User: The target is an XRE family transcriptional regulator from Rhodobacter: MTAIPKPRIEIPREEIRSQSQSFWTQLAWISAGASPLMAWRRAARMSVADLARESGVSPEIITAIEARRHSPSRLELVALAASLGLSVGDLQD

The starting design is an antibody Fv: VH: QITLKESGPTLVKPTQTLTLTCTFSGFSLATEFVIVSWIRQPPGKALEWLASIFWNDRKRYNPSLKSRLTVTKDTSKNQVVLTMTNMDPVDTATYYCARLFNVGFIYWGQGTLVTVSS VL: DIQMTQSPSSLSTSVGDRVTITCRASQDIRKNLAWYQQKPGKAPKLLIYDATSLKSGVASRFSGSGSGTDFTFTISSLQPEDVATYFCQQLFDLPWTFGQGTKLEIK

Modelled complex:
């Protein structure tokens, strides 16, 4: 492993990609009760439809995860995290 | 019952391109929610993840090898194919295909040893 | 990239002994860790997932503990068939990375 820290989000949207800006935005959203998936998806400026297309996880499942009606499987977490440039841990409660 | 089997050459010369095929039985790549990965193990060394292909045909590659790797899927043949360019003797390893499940990598192929030498 | 460091590299002990192998992640991976057993010429076999959960069909003498950066794999009473190399793997972030392995032998 290199000594240089990796940013938590690897999304090519520069206005939301600074680590300090993204970190505080996510903390604020999670503190307000948003699920981690909703917070990070919004930080990436992606609609549910955008994320569904990128990840291959259906919009219905994404919506259910965000509303905490569905606990995501590992396969869902891996696909969603890969699409958002995140770790699996960033999407886990 | 689910099985995976790697096939391809066992001896490759430096600079050549390696093509390995993983053939699946017991489930369908066309209909299953799967992540298939290629993982190699140099003799006596740690396993190294190379690439994954997702059910929606998205691909992820180990950044250290990304320029040399291509993974593709042929759902009609129930196969996943790995291509690795510009082989070098340090790439000598056993190459595995494996399927990720919620608990981890449960199903692995038997592995195929690829030796890279002049 | 998340580096996984195992200790010890090799271990020789007696049947019936308790075996302890450690795995350290270079960053917090929560419980996103798996343990595998690999015998010579064979593919890895998953034993422990999510750091502490025993995979169905795996003997109860195997266990895992830890969270964050420090993880422990234990065989409560070593059996002759447990001679193998044991690896940890993180499933926290791509690229997925493996420990270098611990070769377990019987005296």

How does it sit on the target?

Model: Structures and outcomes here are all computed predictions, with no lab measurement behind them. Numbering runs sequentially along each chain.

Heavy-chain Phe33, Ile35, Phe54 and Leu100, with light-chain Trp96, cover a hydrophobic helix face formed by target Leu75, Val78 and Ala79. Light-chain Asn32, Asp50 and Leu91 surround target Arg74, while heavy-chain Arg58 pairs with target Glu54.

User: What happens with threonine in place of heavy-chain Arg60 and histidine in place of light-chain Arg30?

Model: Both arginines hydrogen-bond to the target backbone, Arg60 at Ala82 and Arg30 at Gln92 and Asp93. Computed binding goes down sharply. No reliable pose emerges; losing those bonds may matter, but neither mutation is isolated.

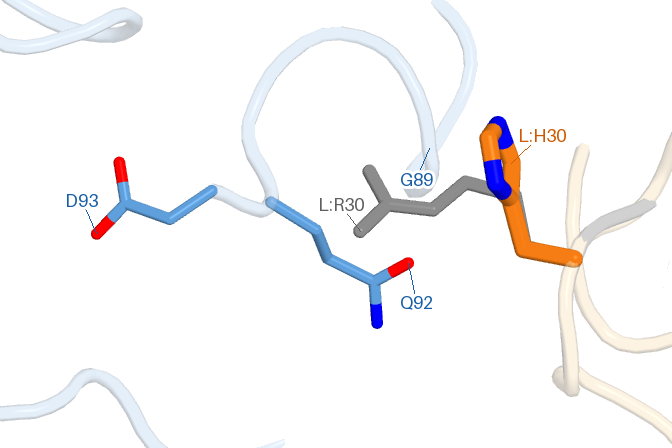
Histidine (orange) in place of light-chain Arg30 (gray), overlaid on the earlier pose near target Gly89, Gln92 and Asp93 (blue). Dashes in these pictures mark polar contacts in a single prediction; the discussion ignores those that don't recur across predictions.

User: And leucine in place of both heavy-chain Phe101 and light-chain Phe92?

Model: Phe101 grazes target Arg74 and Leu75. Phe92 rests against target Ser87 and Gly89 and bonds backbone to backbone with Val88. The predicted effect is negative. Leu92 loses the Gly89 contact, and heavy-chain Asn102 loses hydrogen bonds to target Arg74 and Leu75; either change might contribute.

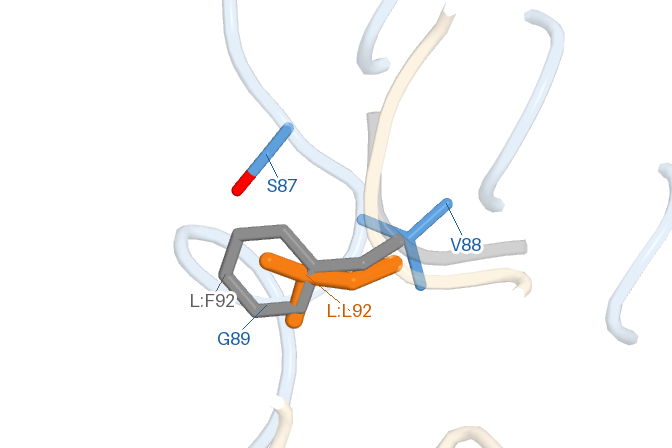
Leucine in place of light-chain Phe92, beside target Ser87, Val88 and Gly89.

User: What about tryptophan in place of heavy-chain Ile35 and tyrosine in place of heavy-chain Trp55?

Model: Ile35 touches target Leu75 and Val78, while Trp55 contacts target Ala79 and hydrogen-bonds to the Gly56 backbone. The variant is predicted to weaken binding greatly. Its placement is uncertain, though a bulky ring at position 35 could crowd the helix.

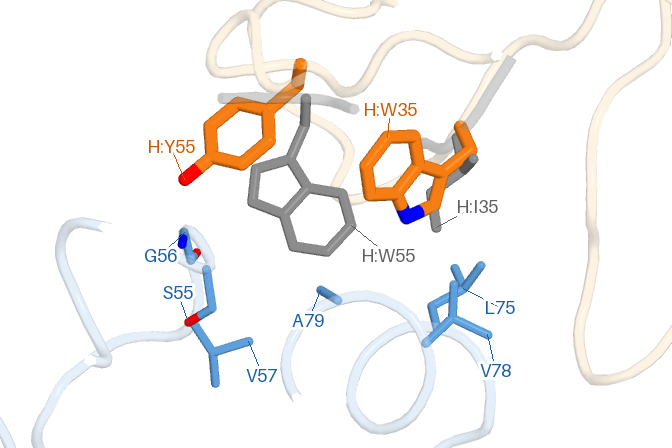
Heavy-chain tryptophan in place of Ile35 and tyrosine in place of Trp55, overlaid on the earlier pose near target Gly56, Leu75 and Val78.

User: Histidine in place of heavy-chain Phe33, with valine in place of heavy-chain Asn102?

Model: Phe33 lies against target Leu75 and Glu76, and Asn102 hydrogen-bonds to the backbone of target Arg74 and Leu75. There is a large predicted loss, with no dependable pose. Valine's side chain cannot hydrogen-bond, which may be part of the cause.

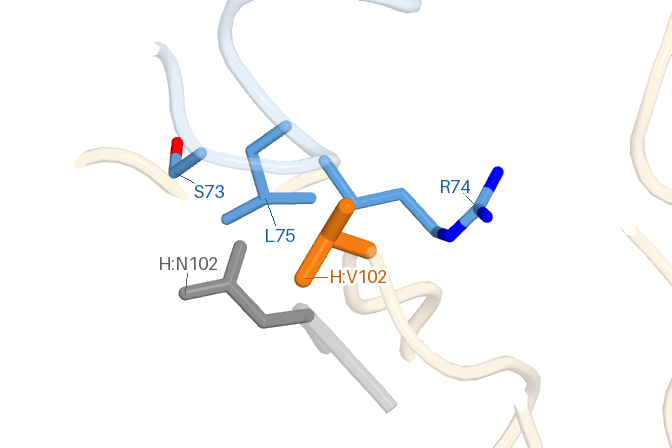
Valine in place of heavy-chain Asn102, overlaid on the earlier pose near target Ser73, Arg74 and Leu75.

User: Phenylalanine in place of heavy-chain Trp55, with aspartate in place of light-chain Phe92?

Model: Trp55 meets target Gly56 and Ala79, and Phe92 covers target Ser87 and Gly89. Computed binding goes up greatly, making this the running best. Asp92 keeps the backbone bond to target Val88 and adds a hydrogen bond to the Gly89 backbone, while Phe55 has no consistent contact. A small acceptor plausibly suits that exposed backbone better than a ring, although either mutation could drive the gain.

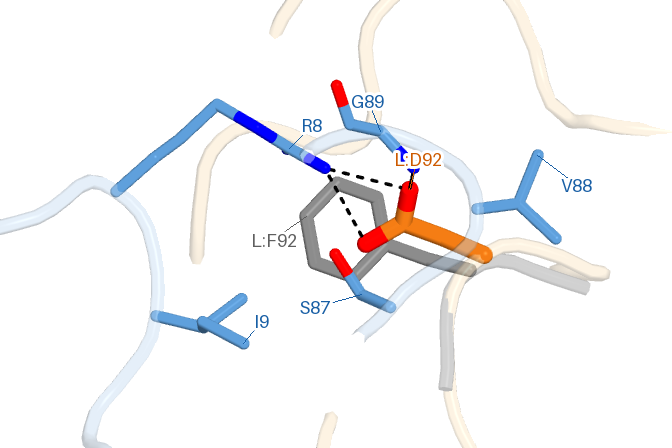
Aspartate in place of light-chain Phe92, beside target Ser87, Val88 and Gly89.

User: What does asparagine in place of light-chain Asp92 do?

Model: Asp92 bonds to the backbone of target Val88 and Gly89. Computed binding is essentially unchanged, so aspartate stays. Asparagine makes the same bonds, suggesting that hydrogen bonding matters more here than charge.

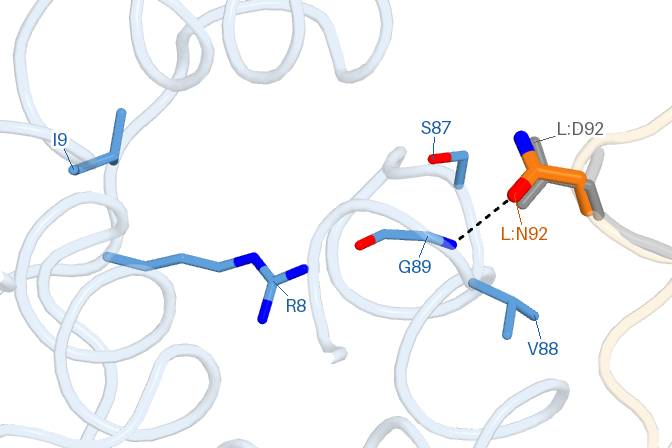
Asparagine in place of light-chain Asp92, beside target Val88 and Gly89.

User: Arginine in place of heavy-chain Phe54, with leucine in place of heavy-chain Gly104?

Model: Phe54 covers target Val78, Ala79 and Ala82; Gly104 only brushes target Arg74. The pair is expected to reduce affinity severely. Without a trustworthy pose, a charge on the hydrophobic patch and crowding at position 104 both remain possible causes.

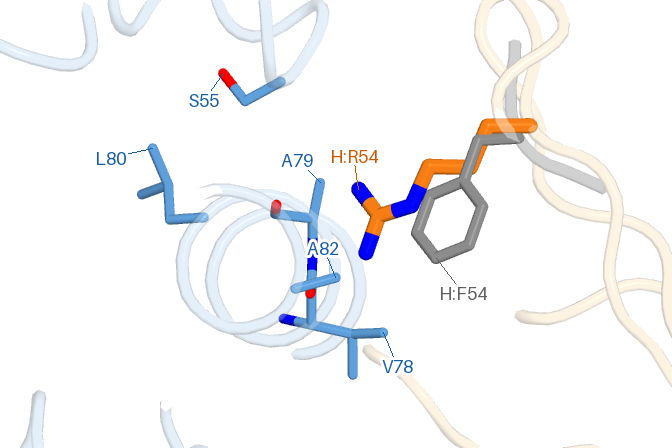
Arginine in place of heavy-chain Phe54, overlaid on the earlier pose near target Val78, Ala79 and Ala82.

User: How about histidine in place of heavy-chain Arg58?

Model: Arg58 forms a salt bridge with target Glu54. The predicted effect is strongly negative. Histidine still touches Glu54 and bonds to its backbone, but it is shorter and mostly neutral, and the missing salt bridge probably explains the loss.

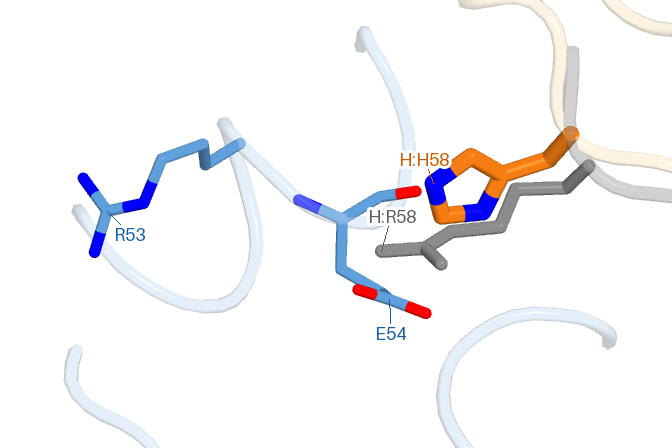
Histidine in place of heavy-chain Arg58, beside target Arg53 and Glu54.

User: And lysine in place of heavy-chain Phe33?

Model: Phe33 now contacts target Val57, Leu75 and Glu76. This mutation is predicted to strengthen binding and joins the running best. Lysine hydrogen-bonds to the target Gly56 backbone, and heavy-chain Phe55 settles against target Leu75 and Ala79. A flexible donor may suit the loop while leaving that ring room.

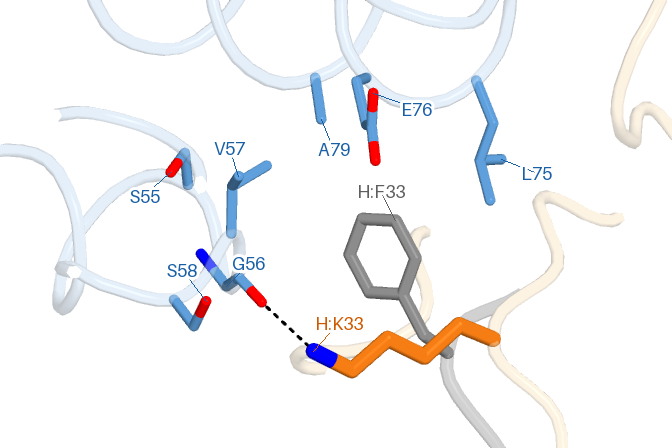
Lysine in place of heavy-chain Phe33, beside target Gly56, Val57, Leu75 and Glu76.

User: Tyrosine in place of heavy-chain Asn102, with aspartate in place of light-chain Asn32?

Model: Asn102 bonds backbone to backbone with target Arg74, and Asn32 hydrogen-bonds to target Arg74 and Gln92. Computed binding drops steeply, leaving the pose unresolved. Extra bulk or altered charge may disrupt the network around Arg74.

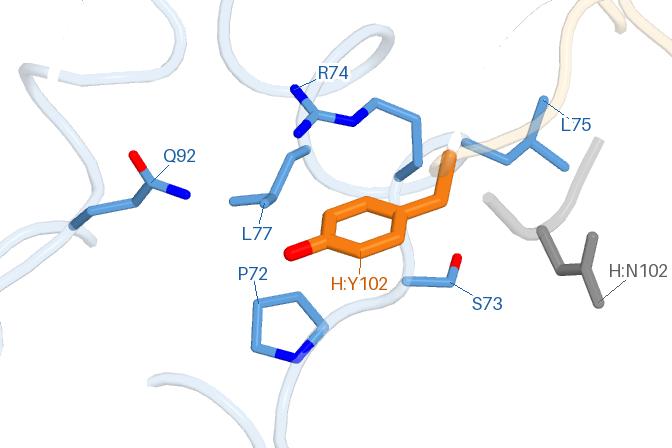
Tyrosine in place of heavy-chain Asn102, overlaid on the earlier pose near target Ser73, Arg74 and Leu75.

User: Leucine in place of heavy-chain Val34, with tyrosine in place of light-chain Arg30?

Model: Val34 hardly reaches target Leu75, whereas Arg30 bonds to the backbone of target Gly89 and Asp93 and lies against Gln92. The predicted loss is large. Leu34 remains peripheral and Tyr30 merely grazes Gln92, so the lost arginine contacts seem the likelier cause.

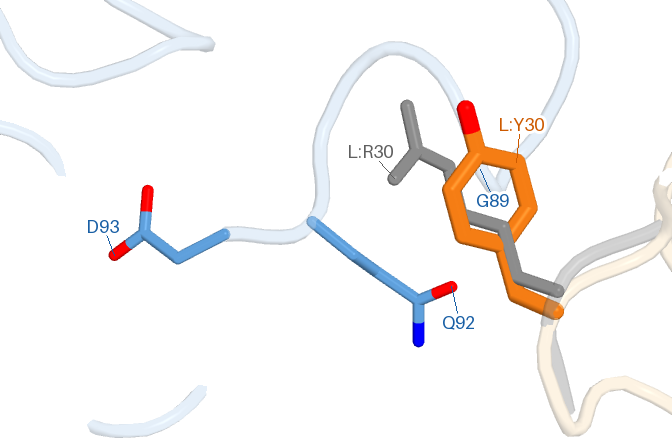
Tyrosine in place of light-chain Arg30, beside target Gly89, Gln92 and Asp93.

User: Serine in place of heavy-chain Phe101, with aspartate in place of heavy-chain Ile106?

Model: Phe101 skims target Arg74 and Leu75, and Ile106 has no lasting target contact. The variant is expected to enhance affinity and becomes the running best. Neither new residue adds contacts that explain this. The effect may come through loop shape, since heavy-chain Asn102 trades its bond to target Arg74 for bonds to Ser73 and the Leu75 backbone.

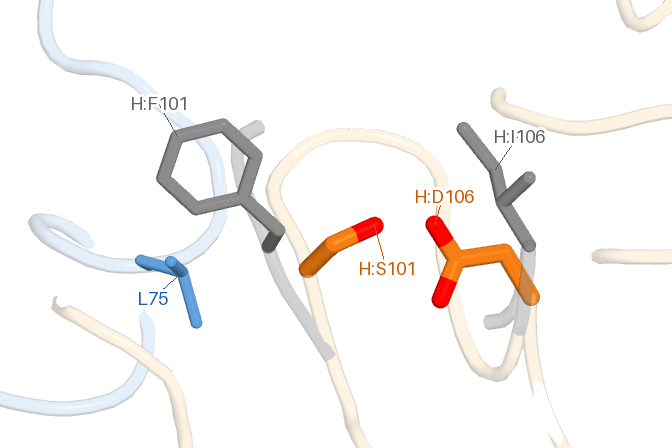
Heavy-chain serine in place of Phe101 and aspartate in place of Ile106, with target Leu75.

User: Aspartate in place of heavy-chain Asn102, with isoleucine in place of light-chain Asp93?

Model: Asn102 bonds to target Ser73 and Leu75; light-chain Asp93 forms a salt bridge with target Arg13 and touches Ser87. The predicted effect is neutral, and neither mutation is kept. Asp102 preserves the asparagine's contacts, while Ile93 lies against target Leu86 and Ser87, perhaps offsetting the lost salt bridge.

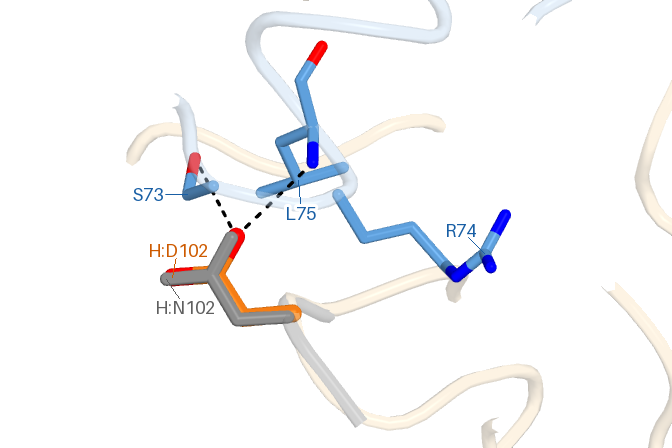
Aspartate in place of heavy-chain Asn102, beside target Ser73, Arg74 and Leu75.

User: Tryptophan in place of heavy-chain Lys33, with phenylalanine in place of light-chain Asp92?

Model: In the running best, Lys33 only brushes target Gly56 and Leu75, while Asp92 bonds to target Val88 and Gly89. Computed binding goes down. Trp33 makes broad contact with target Gly56, Val57, Leu75 and Glu76, but light-chain positions 92 and 30 both lose their hydrogen bonds to Gly89. Those losses may outweigh the added packing.

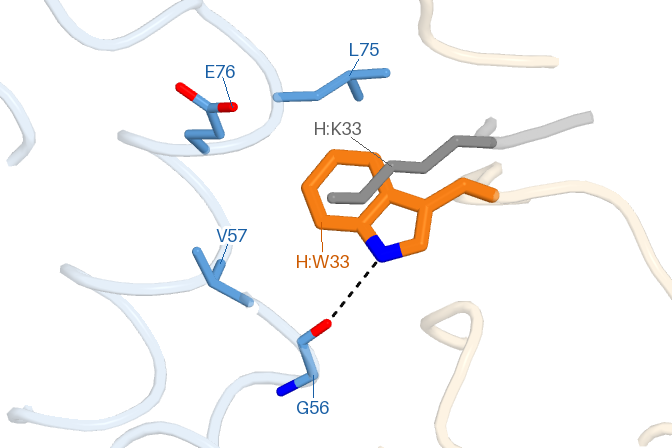
Tryptophan in place of heavy-chain Lys33, beside target Gly56, Val57, Leu75 and Glu76.

User: Methionine in place of heavy-chain Asn102, with isoleucine in place of light-chain Trp96?

Model: Asn102 bonds to target Ser73 and Leu75, and Trp96 rests on target Val78. The pair is predicted to weaken binding drastically. No clear pose results, possibly because both a polar anchor and a broad hydrophobic surface are removed.

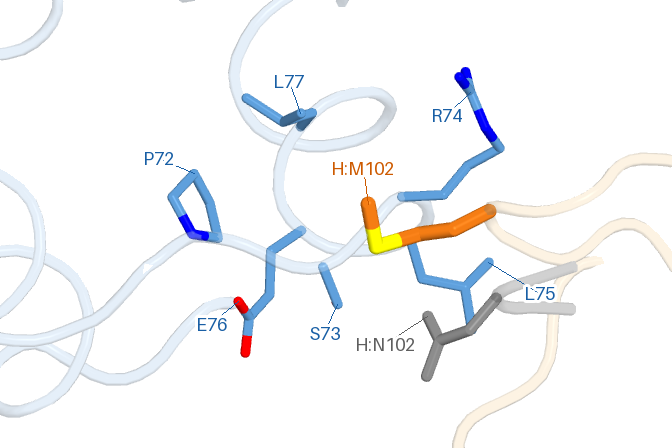
Methionine in place of heavy-chain Asn102, overlaid on the earlier pose near target Ser73, Arg74 and Leu75.

User: Lysine in place of heavy-chain Arg58, with histidine in place of light-chain Arg30?

Model: Arg58 pairs with target Glu54, and Arg30 bonds to the backbone of target Gly89, Gln92 and Asp93. Computed binding holds about level, so the running best stands. Lysine keeps the salt bridge, while His30 retains only its packing against Gly89. Arg30's hydrogen bonds thus look dispensable here. The earlier losses may owe more to the accompanying heavy-chain mutations, or to tyrosine fitting poorly.

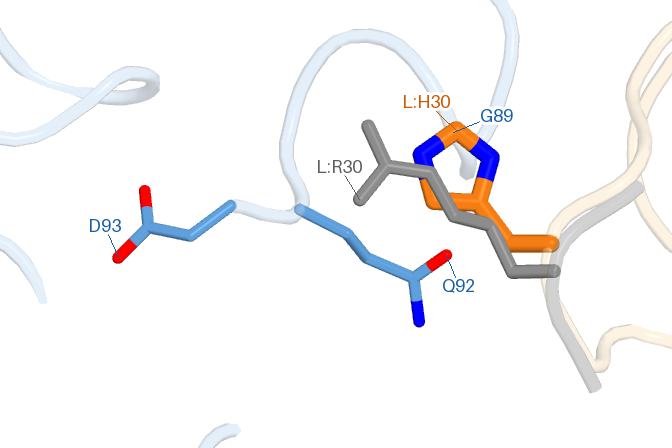
Histidine in place of light-chain Arg30, beside target Gly89, Gln92 and Asp93.

User: Which design is best overall?

Model: It carries heavy-chain Lys33, Phe55, Ser101 and Asp106 with light-chain Asp92, and has a confidently modelled interface and a large predicted gain over the start: VH: QITLKESGPTLVKPTQTLTLTCTFSGFSLATEKVIVSWIRQPPGKALEWLASIFFNDRKRYNPSLKSRLTVTKDTSKNQVVLTMTNMDPVDTATYYCARLSNVGFDYWGQGTLVTVSS VL: DIQMTQSPSSLSTSVGDRVTITCRASQDIRKNLAWYQQKPGKAPKLLIYDATSLKSGVASRFSGSGSGTDFTFTISSLQPEDVATYFCQQLDDLPWTFGQGTKLEIK

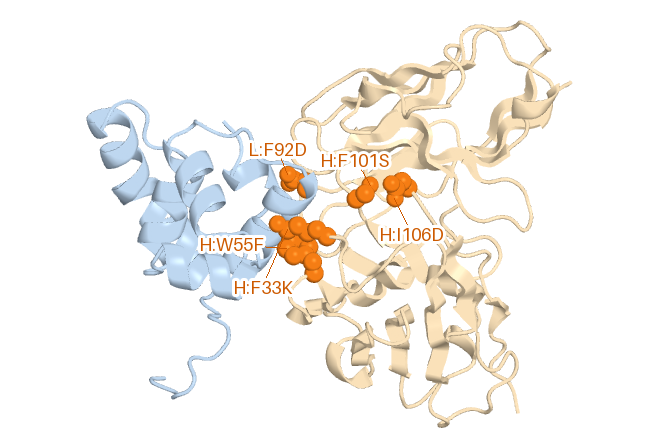
The final complex, with the target pale blue, the binder pale orange and side chains that differ from the start as orange spheres.

User: What does this target want from a binder?

Model: The predictions favor hydrophobic cover for target Leu75, Val78 and Ala79, supplied by heavy-chain Ile35, Phe54, Phe55 and Leu100 and light-chain Trp96. Beside that patch, light-chain Asn32, Asp50 and Leu91 hold target Arg74.

Around this core, they favor arginine or lysine at heavy-chain 58 for target Glu54, and aspartate or asparagine both at light-chain 92, for the target Gly89 backbone, and at heavy-chain 102, for target Ser73 and Leu75. Lysine is preferred to phenylalanine at heavy-chain 33. Arginines at heavy-chain 60 and light-chain 30 reach the target backbone, though histidine appears tolerable at the latter.

The clearest thing to avoid is losing the positive charge at heavy-chain 58. Paired mutations also argue, less certainly, against bulk at heavy-chain 35, charge at heavy-chain 54, tyrosine at light-chain 30, and hydrophobic or aromatic side chains at heavy-chain 102 or light-chain 92.